The target is a Sigma-70 region 3 domain-containing protein.

Target sequence, which may cover a single domain: MHDDFYQMYLEEMKAITPCTQEENTQLLNDAAAGNEGAKKRLIEGNLEAALTCAKAYDGKGVLLTDLVAEANMALTMAVTEFLTNPGDGDFEGFLTARMKEALDLAVEEEESAEQTGEELAARVNVLQTVSQALARELGREATVEELADKMKMTVDEVKDIMKMAMDAMSMNAENADLEELAEVEGIEITEAAEDEEE

Starting binder sequence: GFREIKRRLKEFVRRVVPDDELRDFAIELIQEAEDERELFFLFMFIQAFRRMFRRMRRNGFGDERFFQRALEKARENLQIFRRFFR

The predicted pose of the binder on its target:
Amino acid sequence: MHDDFYQMYLEEMKAITPCTQEENTQLLNDAAAGNEGAKKRLIEGNLEAALTCAKAYDGKGVLLTDLVAEANMALTMAVTEFLTNPGDGDFEGFLTARMKEALDLAVEEEESAEQTGEELAARVNVLQTVSQALARELGREATVEELADKMKMTVDEVKDIMKMAMDAMSMNAENADLEELAEVEGIEITEAAEDEEE
Amino acid sequence: GFREIKRRLKEFVRRVVPDDELRDFAIELIQEAEDERELFFLFMFIQAFRRMFRRMRRNGFGDERFFQRALEKARENLQIFRRFFR
Repeated sequence: MHDDFYQMYLEEMKAITPCTQEENTQLLNDAAAGNEGAKKRLIEGNLEAALTCAKAYDGKGVLLTDLVAEANMALTMAVTEFLTNPGDGDFEGFLTARMKEALDLAVEEEESAEQTGEELAARVNVLQTVSQALARELGREATVEELADKMKMTVDEVKDIMKMAMDAMSMNAENADLEELAEVEGIEITEAAEDEEE
Repeated sequence: GFREIKRRLKEFVRRVVPDDELRDFAIELIQEAEDERELFFLFMFIQAFRRMFRRMRRNGFGDERFFQRALEKARENLQIFRRFFR
């Protein structure tokens, strides 16, 4: 469904003639005079520039459809900002700068989220490994206190790792996306009362 | 058609937007839309918010403060959208 809308968006965008620099200048004057149609045309007439800008970021870990969405949002906000504070009067330069800032941030956010997820998975893997080793030693499941002692962590730190893993699963509960849970490998939910899955 | 696109977009929003207030606001904007171009542009705004929420779920991240900040930003962006098309 959402892929259908993206393709329809691309087809509709191709029907829109991009604004020239001269057309943008006139539309900015019209919008400043209160013409709401000029504001809409400024956005529509620069959608091709947003797509071009987004395509330059393809392959950096963010889906192209998401990059286009970020660029379009940045374009809309930039037009609003420029109409109230034109600065140097370089509209096209201002749009490009704002879109690149948004796209840079989107790439940085994706990289950060991947690192956070990898860090959580590594912590869960260590916790599971220690838990299994202690259970073998003890002949029973270890308590959270015994795990914390073995891992040289506080009880609260161990509980935080468990809670972060459980919260991630709870956020996926309505979708029942077990493939995402399997990618975190070996998460065992030991606090069953609030567990939505497994 | 235009009515069919509105219906399909409302179904999409109900499926992918987790917050009731944000969902209702997006549906209101869909109902107010005057042409297909508005609807497709609104879809792209909603897709940007969906990416953020999906990424949080996929990576196991559940900090409530991040989620509330993301919701606030999403709401602000939809208000900006409304000003441009209303």

All structures and all changes in binding described here are computational predictions, and none has been checked by experiment.

The first candidate carries I80A, in helix 4 of the binder. The starting design, which serves as the baseline, has no reliable placement on the target, so no contacts can be assigned to I80. The candidate scores below the baseline and is discarded. It too lacks a reliable placement, leaving no contacts from which to explain the difference.

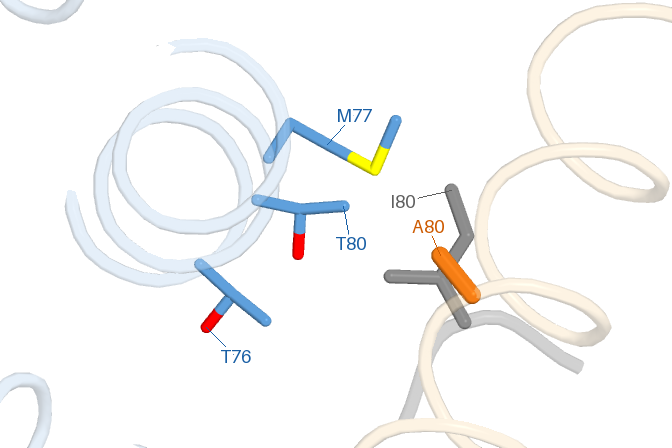
Binder replacement I80A beside target T76, M77 and T80, with the old side chain in gray, the new one in orange and target residues in blue. The close-ups each come from a single predicted structure, whose polar contacts are dashed; the discussion ignores those that don't recur across predictions.

I5D exchanges a hydrophobic residue in helix 1, likewise without assignable contacts, for a short acidic one. The replacement is predicted to improve binding and enters the baseline. The binder now has a defined position, in which D5 grazes target F5 and M8. So light a contact hardly explains the gain, and the effect may be indirect.

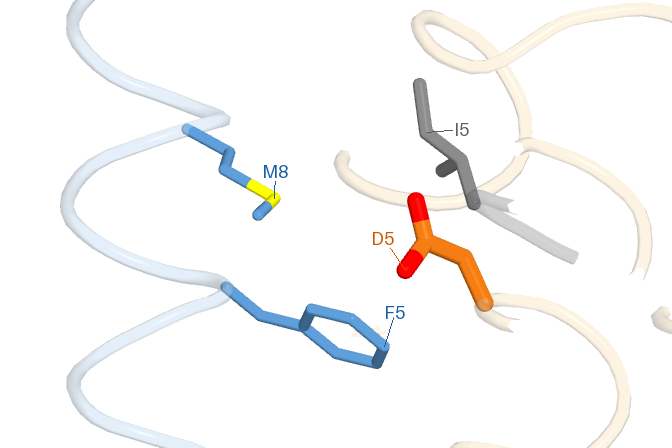
Binder replacement I5D with target F5 and M8.

In the loop after helix 3, binder F61 rests against target D167. The candidate F61L is a poorer predicted binder, and the phenylalanine stays. With leucine the complex is no longer modelled with confidence. An aromatic ring may help to steady this edge of the interface at this stage.

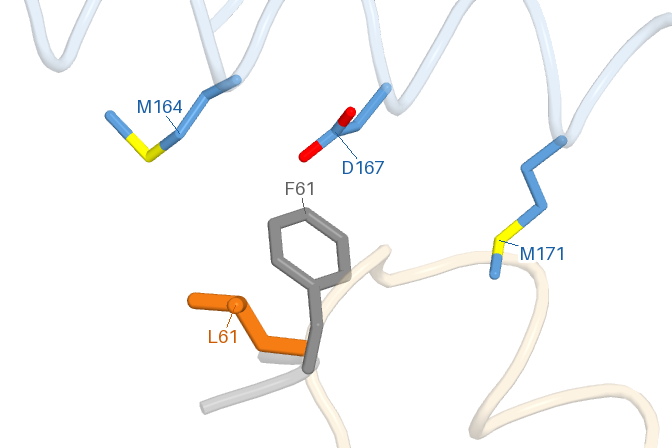
Binder replacement F61L with target M164, D167 and M171.

R57F alters a helix 3 arginine that lies against target M171. This candidate is inferior by the score and is not retained. It has no dependable placement, although phenylalanine is in general a good partner for methionine. The surrounding target surface includes several polar and acidic residues, which may suit a flexible, charged side chain better than a rigid ring.

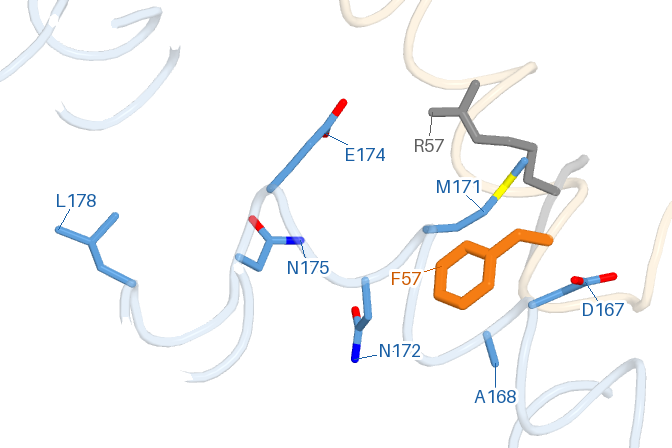
Binder replacement R57F with the target segment around D167, M171, E174 and N175.

R83E reverses a charge in helix 4, where the arginine only brushes target T80. The replacement is predicted to be beneficial and is carried forward. E83 makes no persistent contact with the target, but the binder shifts, and its R51 gains a hydrogen bond to the backbone of target A106. The benefit probably comes from this repositioning.

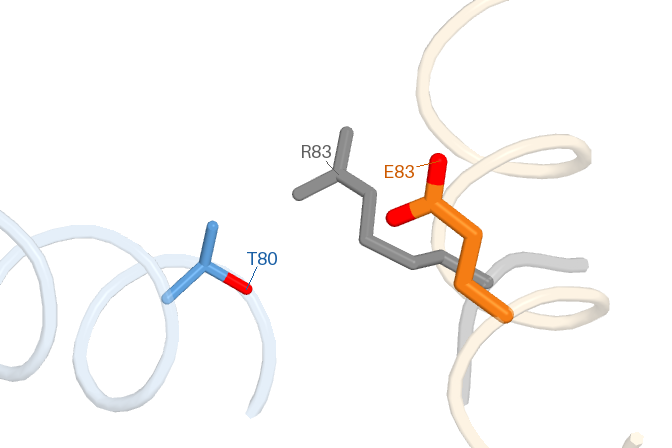
Binder replacement R83E with target T80.

Binder F43, in helix 3, lies against the aromatic target residues F5 and Y6, and F43Y adds a hydroxyl to its ring. The candidate scores below the baseline, which is therefore kept. The binder moves, and Y43 contacts target H2 and F5, forming a hydrogen bond to the H2 backbone but leaving Y6. In this arrangement, the new bond may not repay the lost aromatic packing.

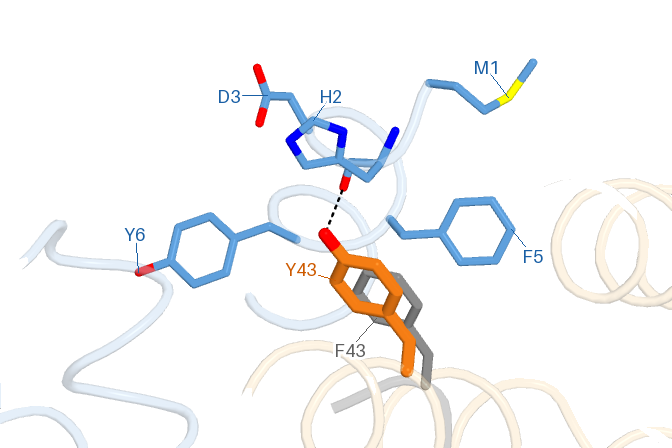
Binder replacement F43Y with target M1, H2, D3, F5 and Y6.

The next candidate combines R8A/R37F/F41I/R57E. In helix 1, R8 forms a salt bridge with target D4 and touches F5. In helix 3, R37 contacts target I16 and pairs with E44, while F41 sits against target Y9, I43, L47 and N72. R57 touches target M171, hydrogen-bonds to N175 and pairs with E191. The candidate is superior by the score and becomes the baseline.

The binder settles into a different position. A8 grazes target M1, F37 lies against target K40, I43 and E44, I41 meets target T76, and E57 keeps the contact with target M171. Binder D35 gains a salt bridge with target K40, and binder M44 and F45 reach target N72 and M73, respectively. Meanwhile, binder F40 leaves target F5 and E12, and M44 leaves target Y9. The salt bridges of all three arginines are given up, which suggests that the nonpolar fit of helix 3 matters more, although this comparison cannot credit any single replacement.

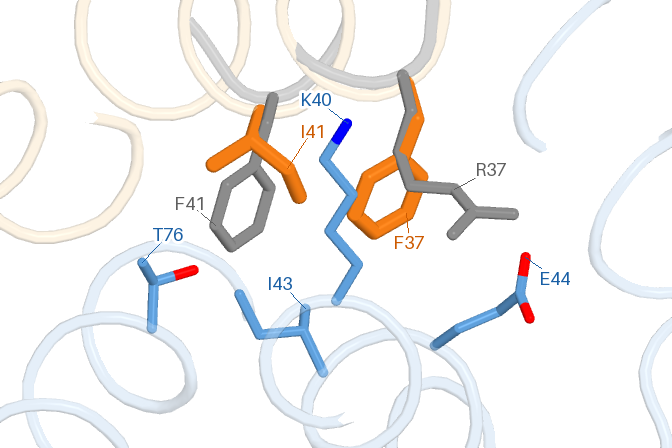
Binder replacements R37F and F41I with target K40, I43, E44 and T76, the old binder superimposed on the new pose.

L9R/F40L/F43I/F61H changes four hydrophobic residues. Binder L9 and F43 both touch target F5, F40 lies against target M8, Y9 and L47, and F61 now rests on target M171. The combination is predicted to impair binding severely and is rejected. No reliable complex is obtained. Removing two rings and introducing a charge beside the target's hydrophobic N-terminal helix is a plausible cause, but the individual effects are not separable.

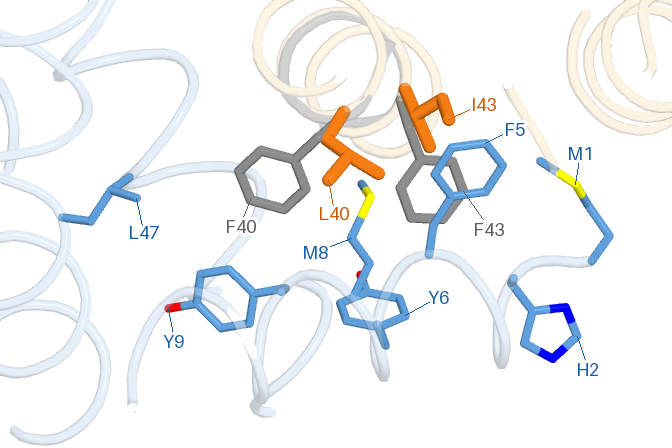
Binder replacements F40L and F43I with target residues including F5, Y6, M8, Y9 and L47, the variant superimposed on the earlier pose.

F43Y is tried again on the current baseline, where the main target partner of binder F43 is F5. This time it is predicted to be neutral, and the phenylalanine is kept. Y43 preserves the contact with target F5, while binder M44 regains target Y9 and binder F12 loses target M1. The hydroxyl seems to be tolerated when the ring keeps its packing, so the cost of a replacement can depend on how the rest of the binder sits.

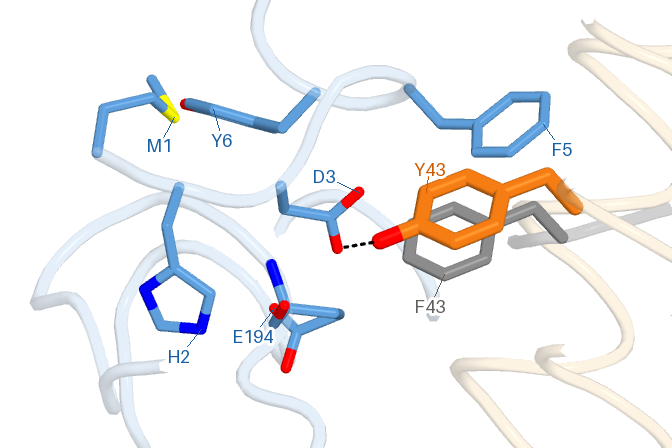
Binder replacement F43Y with target M1, H2, D3, F5, Y6 and E194.

In L39F/R51Q/R54E/E64R, two of the original residues, L39 and E64, have no lasting contact with the target. R51, however, touches target D66 and A106 and forms salt bridges with E70 and E109, and R54 pairs with target D66. The candidate scores far below the baseline and is dropped. Its placement is too uncertain to yield contacts. Neutralizing one arginine and reversing the charge of the other probably spoils the match to this acidic patch, though the other two replacements may contribute.

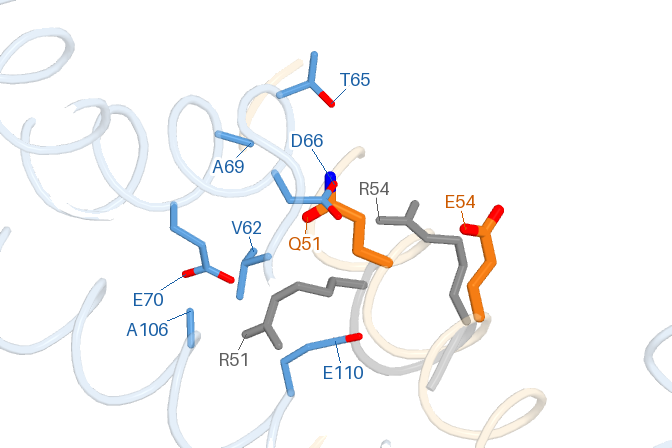
Binder replacements R51Q and R54E with target residues including D66, E70, A106 and E110, the variant superimposed on the earlier pose.

F37Y adds a hydroxyl to the binder ring that lies against target K40, I43 and E44. It is predicted to be strongly deleterious, so F37 remains. The model no longer places the binder with confidence. Lysine and glutamate offer nonpolar stems as well as charged tips, and together with target I43 they may form a seat with little room for a polar extension of the ring.

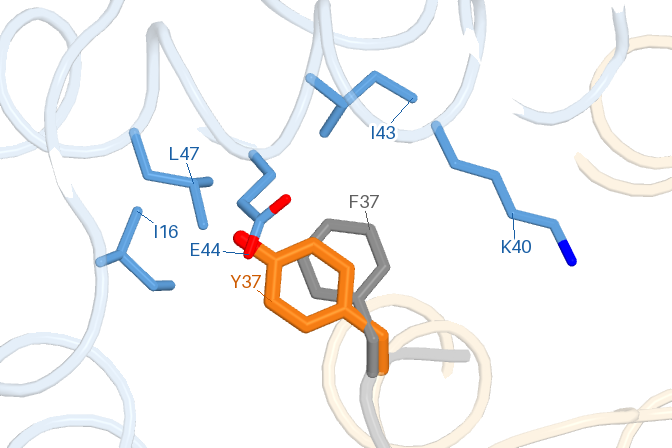
Binder replacement F37Y with target I16, K40, I43, E44 and L47.

A48V enlarges a small helix 3 residue that faces target A69 and M73. The candidate is a better predicted binder and takes over as the baseline. V48 keeps both contacts and adds target E70. Nearby, binder R51 gains contact with target V62 and a hydrogen bond to the backbone of A106, while binder A8 sits more firmly against target M1. The two added methyl groups probably fill spare space at the interface.

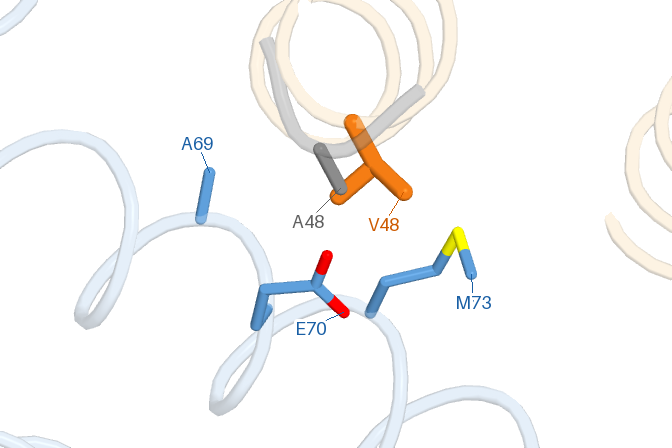
Binder replacement A48V with target A69, E70 and M73.

Binder E38 makes only glancing contact with target K40, and E38D shortens it while preserving the charge. This candidate is markedly inferior by the score and is set aside. D38 does form a salt bridge with target K40, and binder F85 reaches target I43. However, binder A8, F43 and F84 lose target M1, H2 and I43, respectively. These losses may outweigh the new ion pair, and aspartate's lower helix propensity could add to the cost.

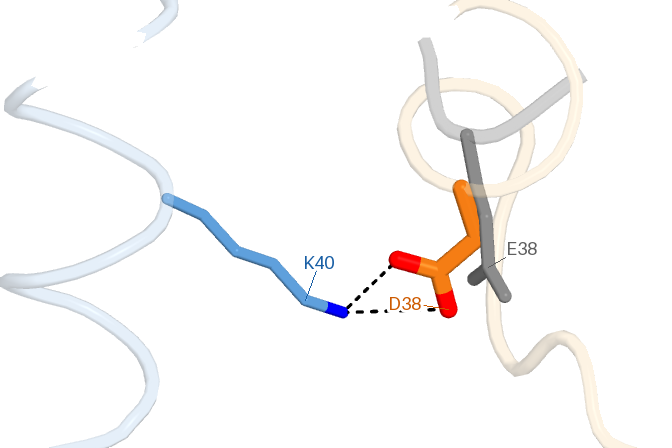
Binder replacement E38D with target K40.

F37R restores the original arginine in place of the ring that contacts target K40, I43 and E44. The reversion is predicted to impair binding greatly and is not adopted. R37 returns to target I16 and its salt bridge with E44, and the binder shifts. Binder F40, M44 and I80 gain target E12, Y9 and T76, respectively, but the pairing of D35 with target K40 disappears, as do the contacts of F43 with target H2 and of M44 with target N72. This partly undoes the rearrangement seen with R8A/R37F/F41I/R57E. Together with F37Y, it suggests that a wholly nonpolar ring here helps to hold the favored position.

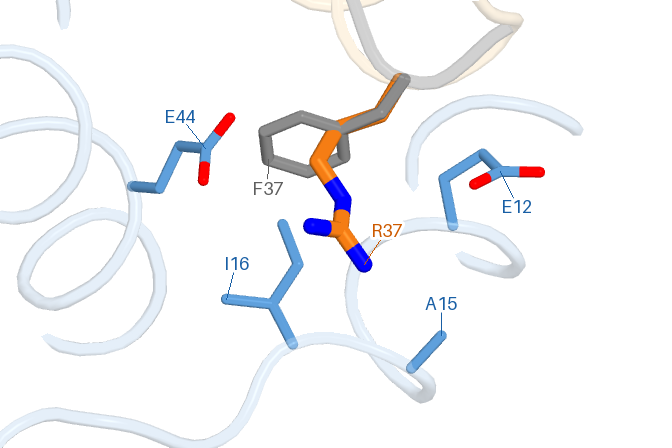
Binder replacement F37R with target E12, A15, I16 and E44, the old binder superimposed on the new pose.

M44L acts on the middle of helix 3, where the methionine reaches target Y6, V68, A69 and N72. The candidate is a much poorer predicted binder, and the baseline stands. L44 keeps target A69 and N72 but exchanges Y6 and V68 for F5. As the binder moves, its E38 pairs with target K40 and its F40 meets target E12, while A8, F43 and F45 lose target M1, H2 and M77, respectively. Branched leucine probably cannot follow the longer, flexible methionine into this pocket.

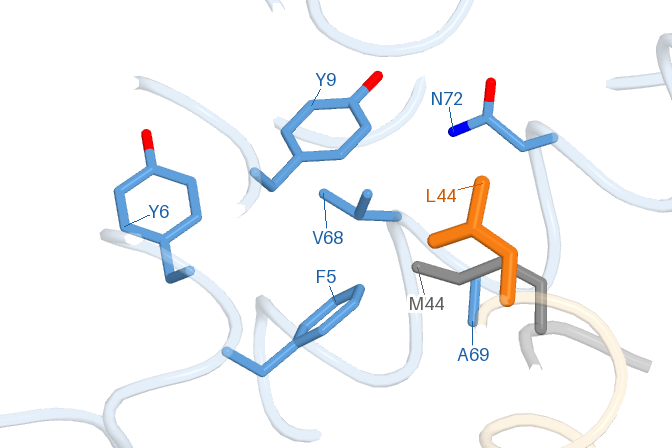
Binder replacement M44L with target F5, Y6, Y9, V68, A69 and N72.

F61Y returns to the binder loop, where the phenylalanine now only skims target D167. The candidate scores about level with the baseline and is not carried forward. Y61 has no stable target contact, and binder E57 comes close to the like-charged target E174. By this stage the position seems peripheral enough to accept either ring.

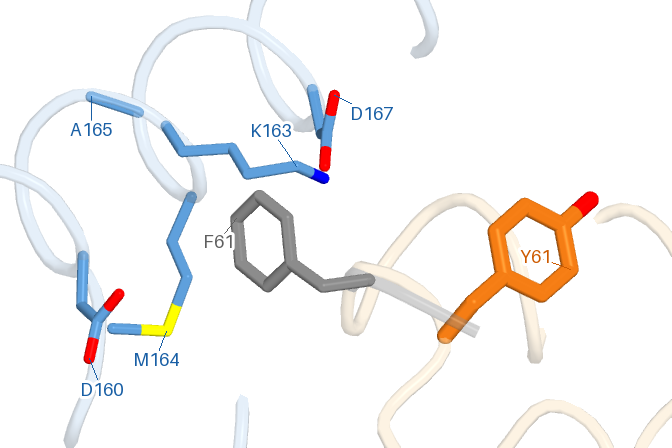
Binder replacement F61Y with target D160, K163, M164, A165 and D167.

L9F/V48L/R51Y/F84Y touches several parts of the interface. Binder L9 contacts target F5, and V48 contacts target A69, E70 and M73. R51 lies against target V62 and D66, pairs with E70 and E110, and hydrogen-bonds to the A106 backbone. F84 rests on target K39, I43, V79 and T80, with a backbone hydrogen bond to K39. The combination is predicted to be highly deleterious and is rejected. It gives no trustworthy placement. Loss of the R51 charge and crowding by larger side chains are both plausible causes, but neither is isolated.

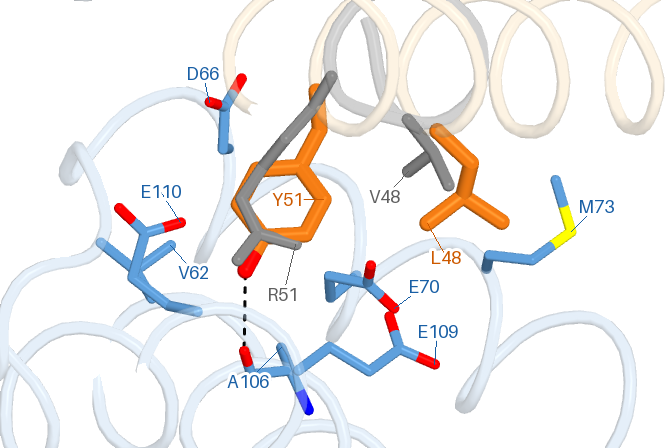
Binder replacements R51Y and V48L with target V62, D66, E70, M73, A106, E109 and E110.

The best design overall is thus the baseline established by A48V, which carries I5D/R8A/R37F/F41I/A48V/R57E/R83E. It scores far above the starting design, and its interface is modelled with confidence.

Final binder sequence: GFREDKRALKEFVRRVVPDDELRDFAIELIQEAEDEFELFILFMFIQVFRRMFRRMERNGFGDERFFQRALEKARENLQIFREFFR

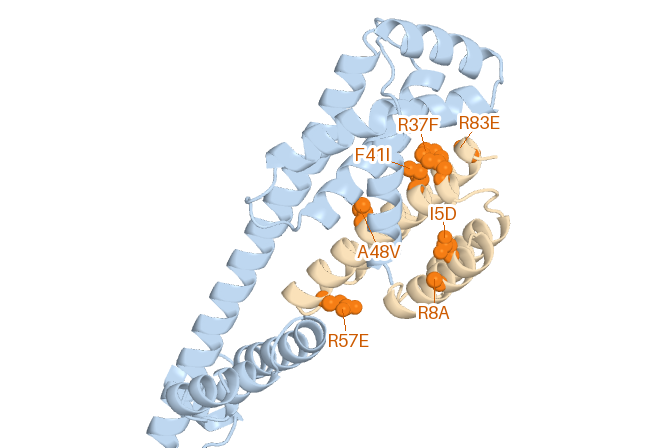
The final complex, with the target in pale blue, the binder in pale orange and the side chains that differ from the start as orange spheres.

For this target, the predictions favor an interface built on binder helix 3, with closely fitted nonpolar side chains along most of its length. Position 37 prefers phenylalanine against target K40, I43 and E44, position 44 prefers methionine among target Y6, V68, A69 and N72, and position 48 prefers valine to alanine against target A69, E70 and M73. The binder rings F40 and F43 cover the target's N-terminal helix, and I41 and F45 meet the target surface formed by M73, T76 and M77. From helix 4, I80 and F84 extend the packing to target T80 and its neighbors. Most of these supporting contacts are inferred from the model rather than tested singly.

Toward the end of helix 3, the modelled interface calls for positive charge, with binder R51, R55 and R58 pairing with target E70, E109 and E110. At the other end, binder D35 pairs with target K40. The predictions argue against tyrosine or arginine at position 37, aspartate at 38 and leucine at 44, and, less directly, against stripping the rings at 40 and 43 or the charge at 51. Tyrosine at 43 or 61 is at best neutral. Above all, they favor preserving the nonpolar fit, since an added salt bridge or hydrogen bond repeatedly fails to help when packing is lost with it.